# Fitting a helical minibinder to a phage tail assembly protein

The site on this phage tail assembly protein poses a problem of mixed chemistry: a stretch of aromatic and aliphatic side chains lies among asparagines, glutamates and exposed backbone. A binder has to cover the greasy surface while giving the polar groups partners to replace the water they lose. Every structure and binding effect described here is inferred by computation, and none has been observed in an experiment.

Target sequence: MSEVKNEAVEQAAVQAEESKMKLSKVYDFEGAKVSEIDFSGLENLTANDMIKANKVLNTSGNVTVLPETNLEYTLVIAASATDYPIEFYKQLAPRDAIKVKNRVTSFFFGEE

Starting binder, 64 residues: MSEEERREMKKMLRKEKKALFRAPFMLQLITLEFPLGRGEFEEIERTKNFLFGMVMEIEEMLAQ

Modelled complex:
């Protein structure tokens, strides 16, 4: 009983730390200092969240593709899955915006 | 159904939901990276909508 409980607590702590992504610098956003983002909310994404994210970029038969649109799509998903709005994600330094893109992408295509 | 069986069923459903999300996520990236004709775009949109419908069915099962 207690040994199983301790393992579950340790597993939860490891999973909580793995859901956090450190930023390359500290950002000031709405009076708070932000140096990491908790992506645990990715597990709670719904079909409606994904449909809304797709509609934000509206690609209704447009054959012209801007290079930054793929990045922006992943930032919209991040905003849906976290407590930070799209305005925060759009102001990230390029290095950190790419980290967000990679983190969101790996959630969908990550192993196991 | 026991609590253990219910918990295991929900674990499998979450795994299936995540697997089903991969295809519409990738299809959206394709529509953003490649110039598509209207017919190709519409086929991709229909496929995404079908897959999201399957995800919604899984979400309903998880809510039970």
């Amino acid at each position: 009983m207690s040994e199983v409980k301790n393992e579950a607590v340790e597993q939860a702590a490891v999973q909580a730390e793995e859901s956090k992504m450190k930023l390359s610098k500290v950002y000031d956003f709405e009076g708070a200092k932000v140096s990491e983002i908790d992506f645990s909310g990715l597990e709670n994404l719904t079909a409606n969240d994904m449909i809304k994210a797709n509609k934000v970029l509206n690609t209704s038969g447009n054959v012209t593709v801007l290079p930054e649109t793929n990045l922006e799509y992943t930032l919209v998903i991040a905003a849906s899955a976290t407590d930070y709005p799209i305005e925060f994600y759009k102001q990230l330094a390029p290095r950190d915006a790419i980290k967000v893109k990679n983190r969101v992408t790996s959630f969908f295509f990550g192993e196991e | 159904m026991s609590e253990e069986e219910r918990r295991e069923m929900k674990k499998m459903l979450r795994k299936e939901k995540k697997a089903l999300f991969r295809a519409p996520f990738m299809l959206q990236l394709i529509t953003l990276e490649f110039p598509l004709g209207r017919g190709e775009f519409e086929e991709i949109e229909r496929t995404k909508n079908f897959l999201f419908g399957m995800v919604m069915e899984i979400e309903e099962m998880l809510a039970q």

The binder meets the target with two helices. The first lies across target Met50, Tyr73, Phe108 and Phe109, while the second covers target Thr46, Ala47 and Ile51. Each trial alters the template, meaning the best design so far, and is compared with it. All substitutions are in the binder.

## Around target Ala47 and Met50

Trial 1 puts leucine in place of Phe21, a first-helix residue whose ring rests on target Leu45, Thr46, Ala47, Met50 and Phe108. Predicted binding is stronger, and this design becomes the template. The leucine only grazes target Leu45, Met50 and Phe108, but binder Gln28 and Glu45 gain hydrogen bonds to target Asn58. The smaller side chain may let the helices settle more comfortably.

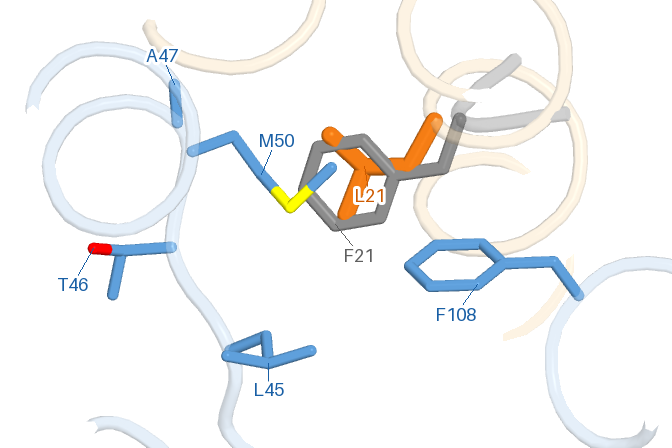
Leucine (orange) in place of binder Phe21 (gray), with target Leu45, Thr46, Ala47, Met50 and Phe108 in blue. Throughout, dashed lines are the polar contacts of just the one model drawn; the text goes by what most predictions agree on, which may be fewer bonds.

Trial 2 has valine in place of Phe34, a loop residue that brushes target Val65, and lysine in place of Met56, which meets target Ala47 from the second helix. The pair is predicted to be neutral, so the template stays. Val34 has no lasting contact, while Lys56 still covers target Ala47 and hydrogen-bonds to target Asn48. That addition may be offset by the loss of the bond from binder Glu45 to target Asn58.

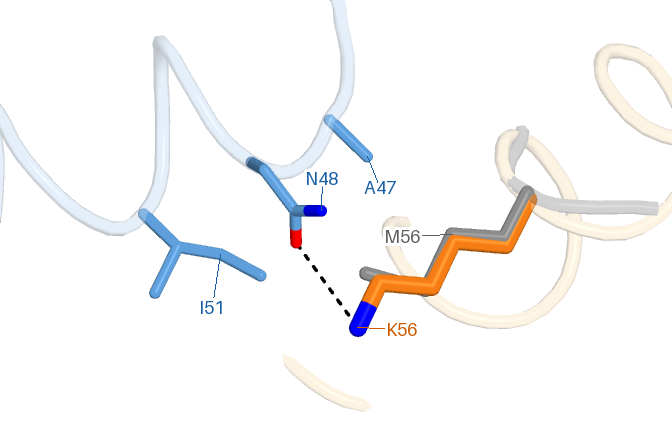
Lysine in place of binder Met56, with target Ala47, Asn48 and Ile51.

Trial 3 alters the second helix, with threonine in place of Arg38, which has no steady target contact, and glutamine in place of Glu59, which lies against target Thr46 and hydrogen-bonds to the backbone of target Ala47. Predicted affinity decreases sharply, and the binder cannot be placed with confidence. Target Ala47 sits at the start of a helix, where free backbone NH groups suit a carboxylate, so a neutral amide may be a poor replacement.

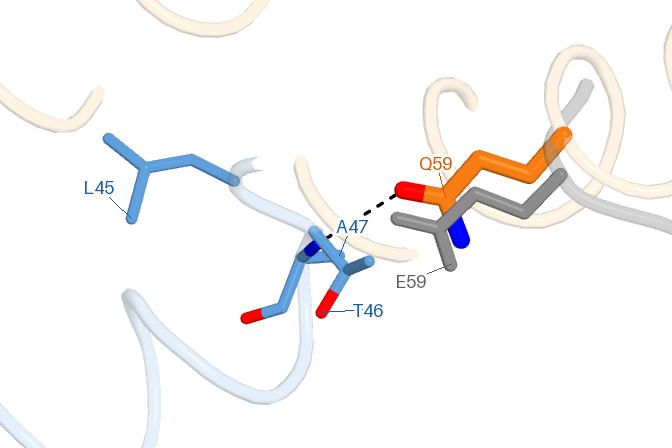
Glutamine in place of binder Glu59, with target Leu45, Thr46 and Ala47.

Trial 4 puts asparagine in place of Arg22 and leucine in place of Phe52. The first-helix arginine leans on target Phe108 and bonds to its backbone, and the second-helix phenylalanine covers target Ala47, Met50 and Ile51. The variant comes out behind in the prediction. Asn22 preserves the arginine's contacts, but Leu52 reaches only target Ala47, and the bonds to target Asn58 disappear. Thinner cover over target Met50 and Ile51 is a plausible cause, though the lost charge could also matter.

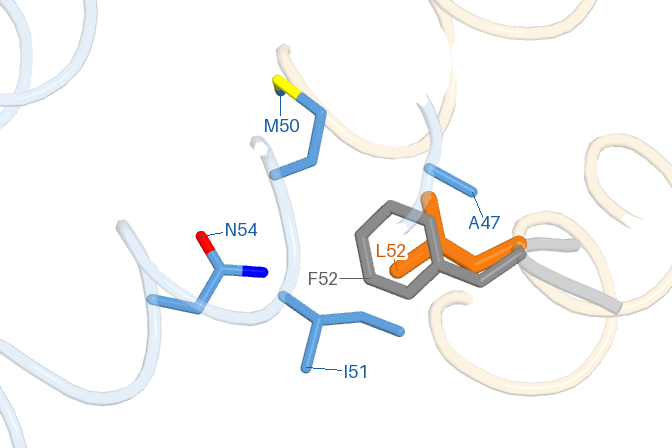
Leucine in place of binder Phe52, with target Ala47, Met50, Ile51 and Asn54.

Trial 5 has tyrosine in place of Glu45, the second-helix partner of target Asn58, and phenylalanine in place of Glu59, the backbone partner of target Ala47. The result is a large predicted loss. No reliable pose emerges, so I can only suspect that removing these hydrogen-bonding carboxylates is responsible.

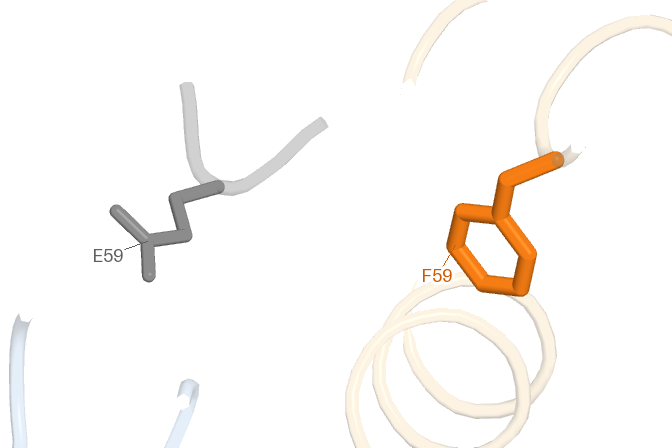
Phenylalanine in place of binder Glu59, with the old binder superimposed on the new pose and no target residue near enough to draw.

## The aromatic patch and its borders

Trial 6 puts histidine in place of Arg22, which holds the backbone of target Phe108, and valine in place of Phe41, which touches target Asn58 from the second helix. Predicted binding is weaker. His22 lies against target Phe108 and Phe109 without the backbone bond, Val41 loses touch with the target, and the hydrogen bonds to target Asn58 go too. A new contact between binder Leu29 and target Asn70 apparently does not compensate.

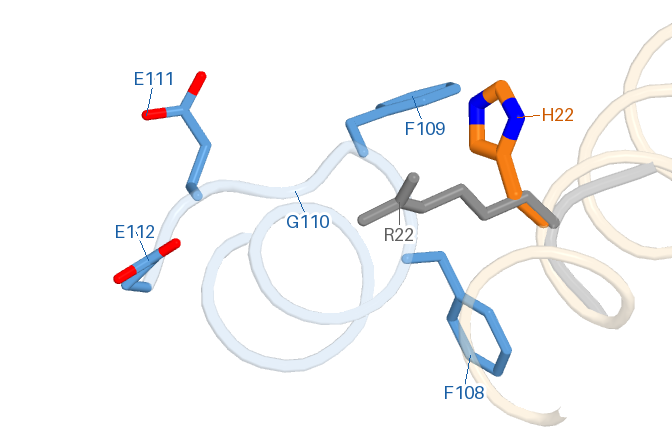
Histidine in place of binder Arg22, with target Phe108 through Glu112.

Trial 7 introduces methionine in place of Leu32, which lies on target Leu57, Thr69, Asn70 and Tyr73 near the end of the first helix, and glutamate in place of the noncontacting Arg38. Predicted affinity is essentially unchanged, and neither substitution is kept. Met32 touches the same residues and Glu38 finds no steady partner. One flexible hydrophobic side chain seems to serve about as well as the other here.

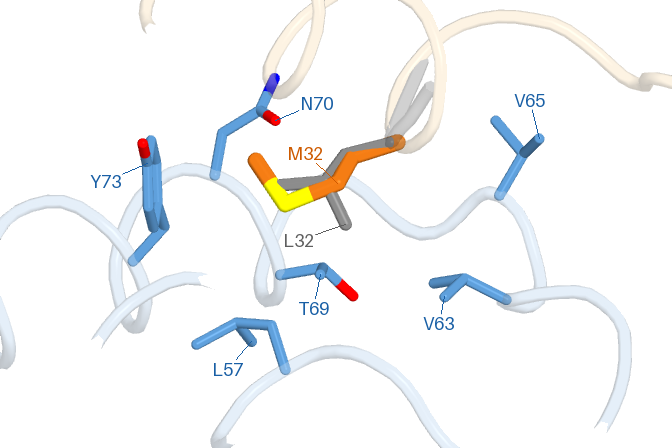
Methionine in place of binder Leu32, with target Leu57, Thr69, Asn70 and Tyr73.

## The edge from target Leu45 to Ile51

Trial 8 puts tyrosine in place of Lys17, which bonds from the first helix to the backbone of target Leu45, and threonine in place of Glu45, which bonds to target Asn58. Together they are predicted to be strongly deleterious. The pose is too uncertain to read new contacts. Lysine's long reach to a backbone carbonyl may be hard to replace, but either substitution could be responsible.

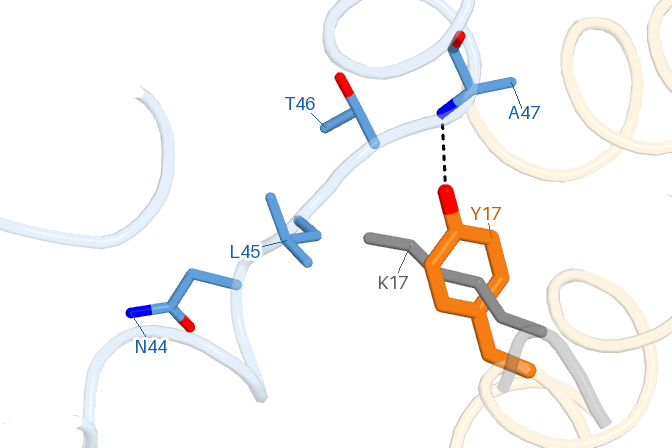
Tyrosine in place of binder Lys17, with target Asn44, Leu45, Thr46 and Ala47.

Trial 9 makes a single substitution, phenylalanine in place of Glu59, whose side chain meets target Thr46 and the backbone of target Ala47. Predicted binding is far weaker, with no trustworthy pose. This change alone is therefore enough for a loss like that of trial 5. The likely reason is that a bulky phenyl ring cannot take over the carboxylate's hydrogen bond.

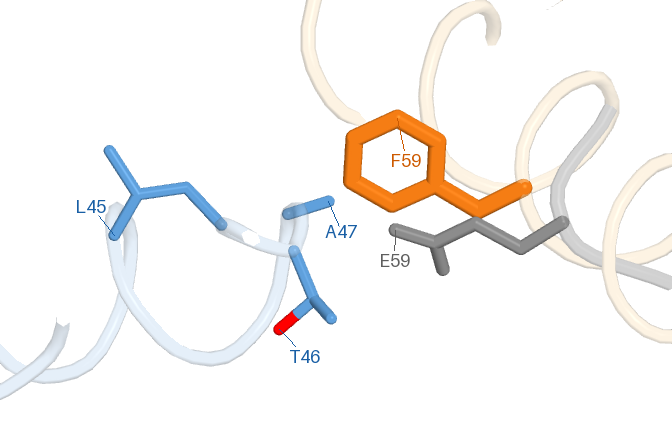
Phenylalanine in place of binder Glu59, with target Leu45, Thr46 and Ala47.

Trial 10 combines leucine in place of Phe34, which skims target Val65, with valine in place of Phe52, which covers target Ala47, Met50 and Ile51. The design comes out far behind in the prediction. Leu34 keeps its glancing contact, while Val52 retains target Ala47 and Ile51 but misses Met50, and binder Glu45 loses its bond to target Asn58. As in trial 4, shrinking this side chain may leave a gap over the target methionine. Valine is also a relatively poor helix former.

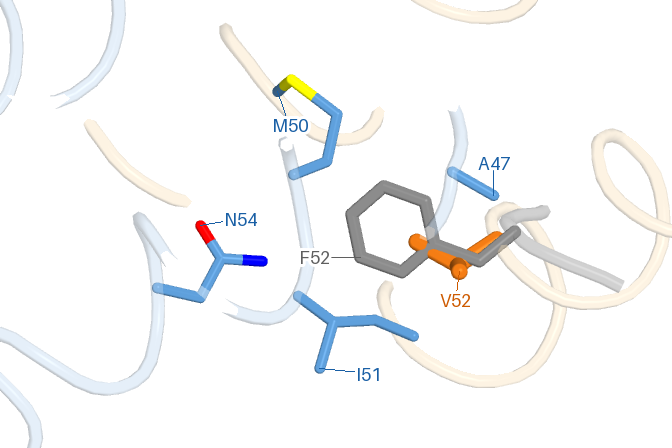
Valine in place of binder Phe52, with target Ala47, Met50, Ile51 and Asn54.

Trial 11 has tyrosine in place of Lys15, a first-helix residue without a steady target partner, and asparagine in place of Glu59, which bonds to the backbone of target Ala47. Predicted affinity decreases steeply, and the binder's placement is uncertain. Asparagine is both shorter than glutamate and uncharged. Taken with the glutamine and phenylalanine variants, this suggests a need for the carboxylate itself.

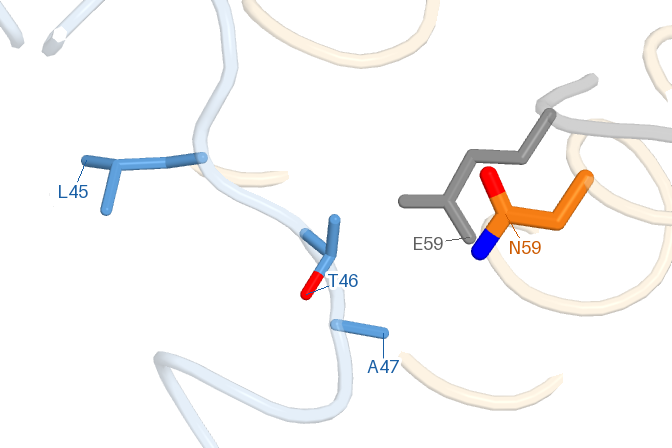
Asparagine in place of binder Glu59, with target Leu45, Thr46 and Ala47.

## The binder's loop and helical faces

Trial 12 puts valine in place of Thr31, a first-helix residue in marginal contact with target Val65, and serine in place of Gly37, a loop residue with no steady contact. This gives a predicted gain, and both substitutions enter the template. Val31 merely brushes target Asn58 and Ser37 has no lasting target partner, so the contacts do not explain the result.

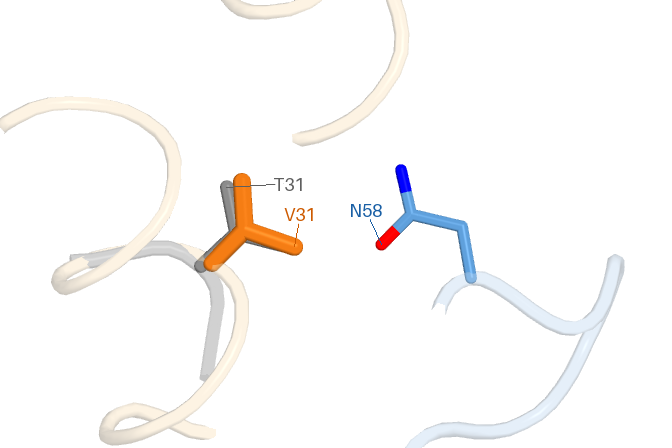
Valine in place of binder Thr31, with target Asn58.

Trial 13 puts leucine in place of both Lys17 and Arg22, which bond to the backbones of target Leu45 and Phe108, respectively. In this template the arginine also rests on target Phe109. Predicted affinity decreases. Leu17 makes no persistent contact, and Leu22 lies on target Phe108 and Phe109 without a hydrogen bond. Hydrocarbon probably cannot make up for leaving those backbone groups without their donors.

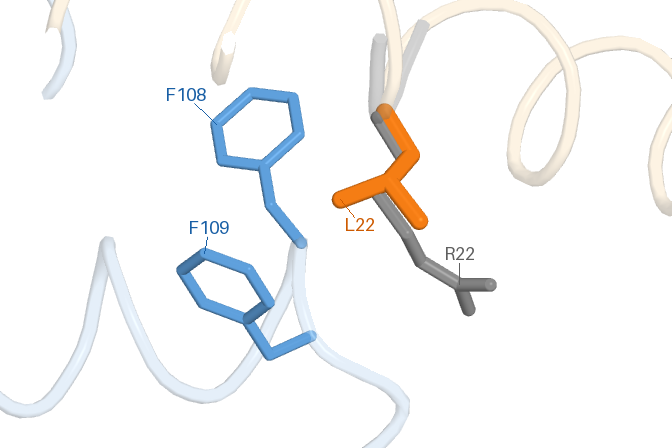
Leucine in place of binder Arg22, with target Phe108 and Phe109.

Trial 14 has isoleucine in place of Phe25 and tyrosine in place of Leu32. The first-helix phenylalanine nestles among target Met50, Tyr73, Thr74, Ile77, Thr105, Phe108 and Phe109, while the leucine covers target Leu57, Thr69, Asn70 and Tyr73. A large predicted loss follows. Tyr32 keeps the leucine's partners, but Ile25 retains only target Met50, Phe108 and Phe109. Binder Lys18 also loses its salt bridge to target Glu43, and binder Gln28 lets go of target Asn54 and Asn58. Isoleucine probably underfills the pocket, although the larger tyrosine could also shift the helix.

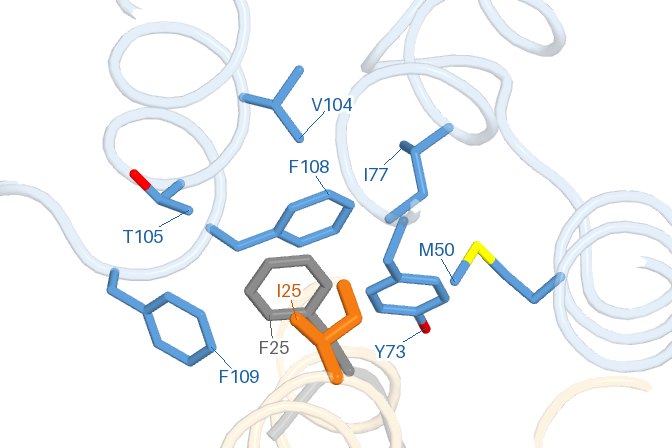
Isoleucine in place of binder Phe25, with target Met50, Tyr73, Ile77, Thr105, Phe108 and Phe109.

Trial 15 puts valine in place of Pro24, a first-helix residue with no steady contact, and leucine in place of Phe52, which lies over target Ala47, Met50 and Ile51. The pair comes out ahead in the prediction and is carried forward. Val24 now presses on target Met50, Leu52 holds target Ala47 and Ile51, and binder Leu21 settles against target Leu45, although binder Gln28 loses its bond to target Asn58. Valine may supply the cover over the methionine that was missing in trials 4 and 10, and removing proline may steady the helix. Neither substitution can be credited alone.

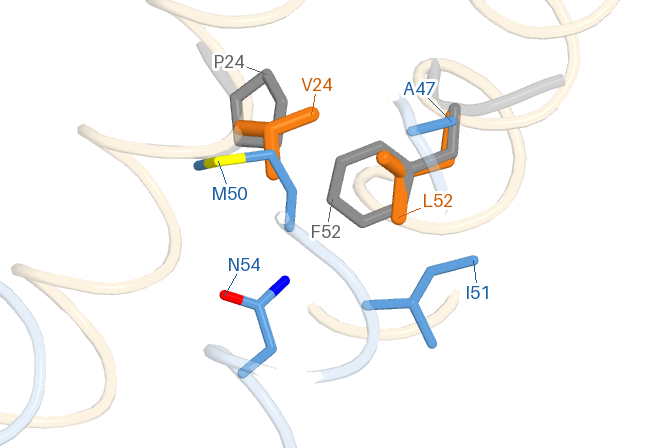
Valine in place of binder Pro24 and leucine in place of binder Phe52, with target Ala47, Met50, Ile51 and Asn54.

Trial 16 has serine in place of Glu33, which touches and hydrogen-bonds to target Asn70 from the end of the first helix, and arginine in place of Met54, a noncontacting second-helix residue. Predicted binding is about the same, and the template stands. Ser33 keeps the hydrogen bond, Arg54 has no steady partner, and binder Gln28 and Phe41 regain contact with target Asn58. A small hydroxyl group seems sufficient to partner target Asn70.

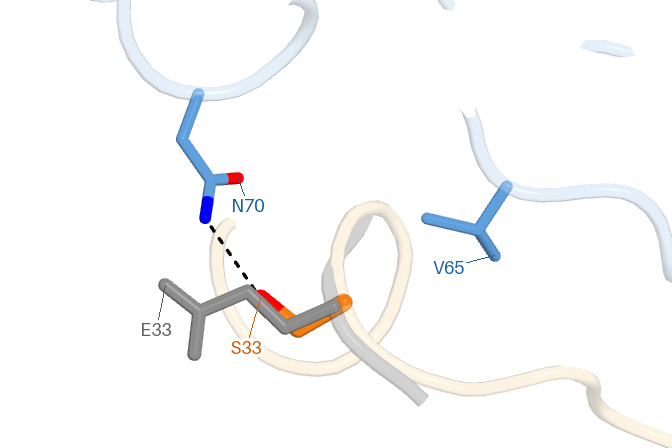
Serine in place of binder Glu33, with target Val65 and Asn70.

## The whole interface

The best design is that of trial 15, with Leu21, Val24, Val31, Ser37 and Leu52. Its predicted binding is far stronger than that of the starting binder, and its interface is modelled with confidence.

Final sequence: MSEEERREMKKMLRKEKKALLRAVFMLQLIVLEFPLSRGEFEEIERTKNFLLGMVMEIEEMLAQ

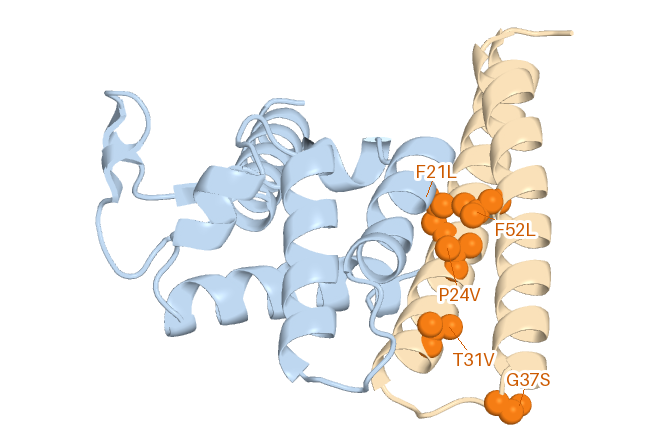
The final complex, with the target in pale blue, the binder in pale orange and the side chains that differ from the start as orange spheres.

The predictions favor a hydrophobic center built around the ring of binder Phe25, seated among target Tyr73, Ile77, Phe108 and Phe109, with leucine or methionine at binder position 32. Around target Leu45, Ala47, Met50 and Ile51, they favor the moderate aliphatic side chains of binder Leu21, Val24 and Leu52 in combination.

At the rim, they favor charged side chains that reach the target backbone: binder Glu59 most clearly, and Lys17 and Arg22 on the evidence of paired substitutions. In the final model, binder Lys18 and Arg22 also form salt bridges with target Glu43 and Glu112, respectively, and binder position 33 supplies a hydrogen bond to target Asn70. The predictions argue against removing the carboxylate at binder position 59, trading the backbone donors for hydrophobic residues, shrinking the central ring, or shortening binder residue 52 without adding cover for target Met50.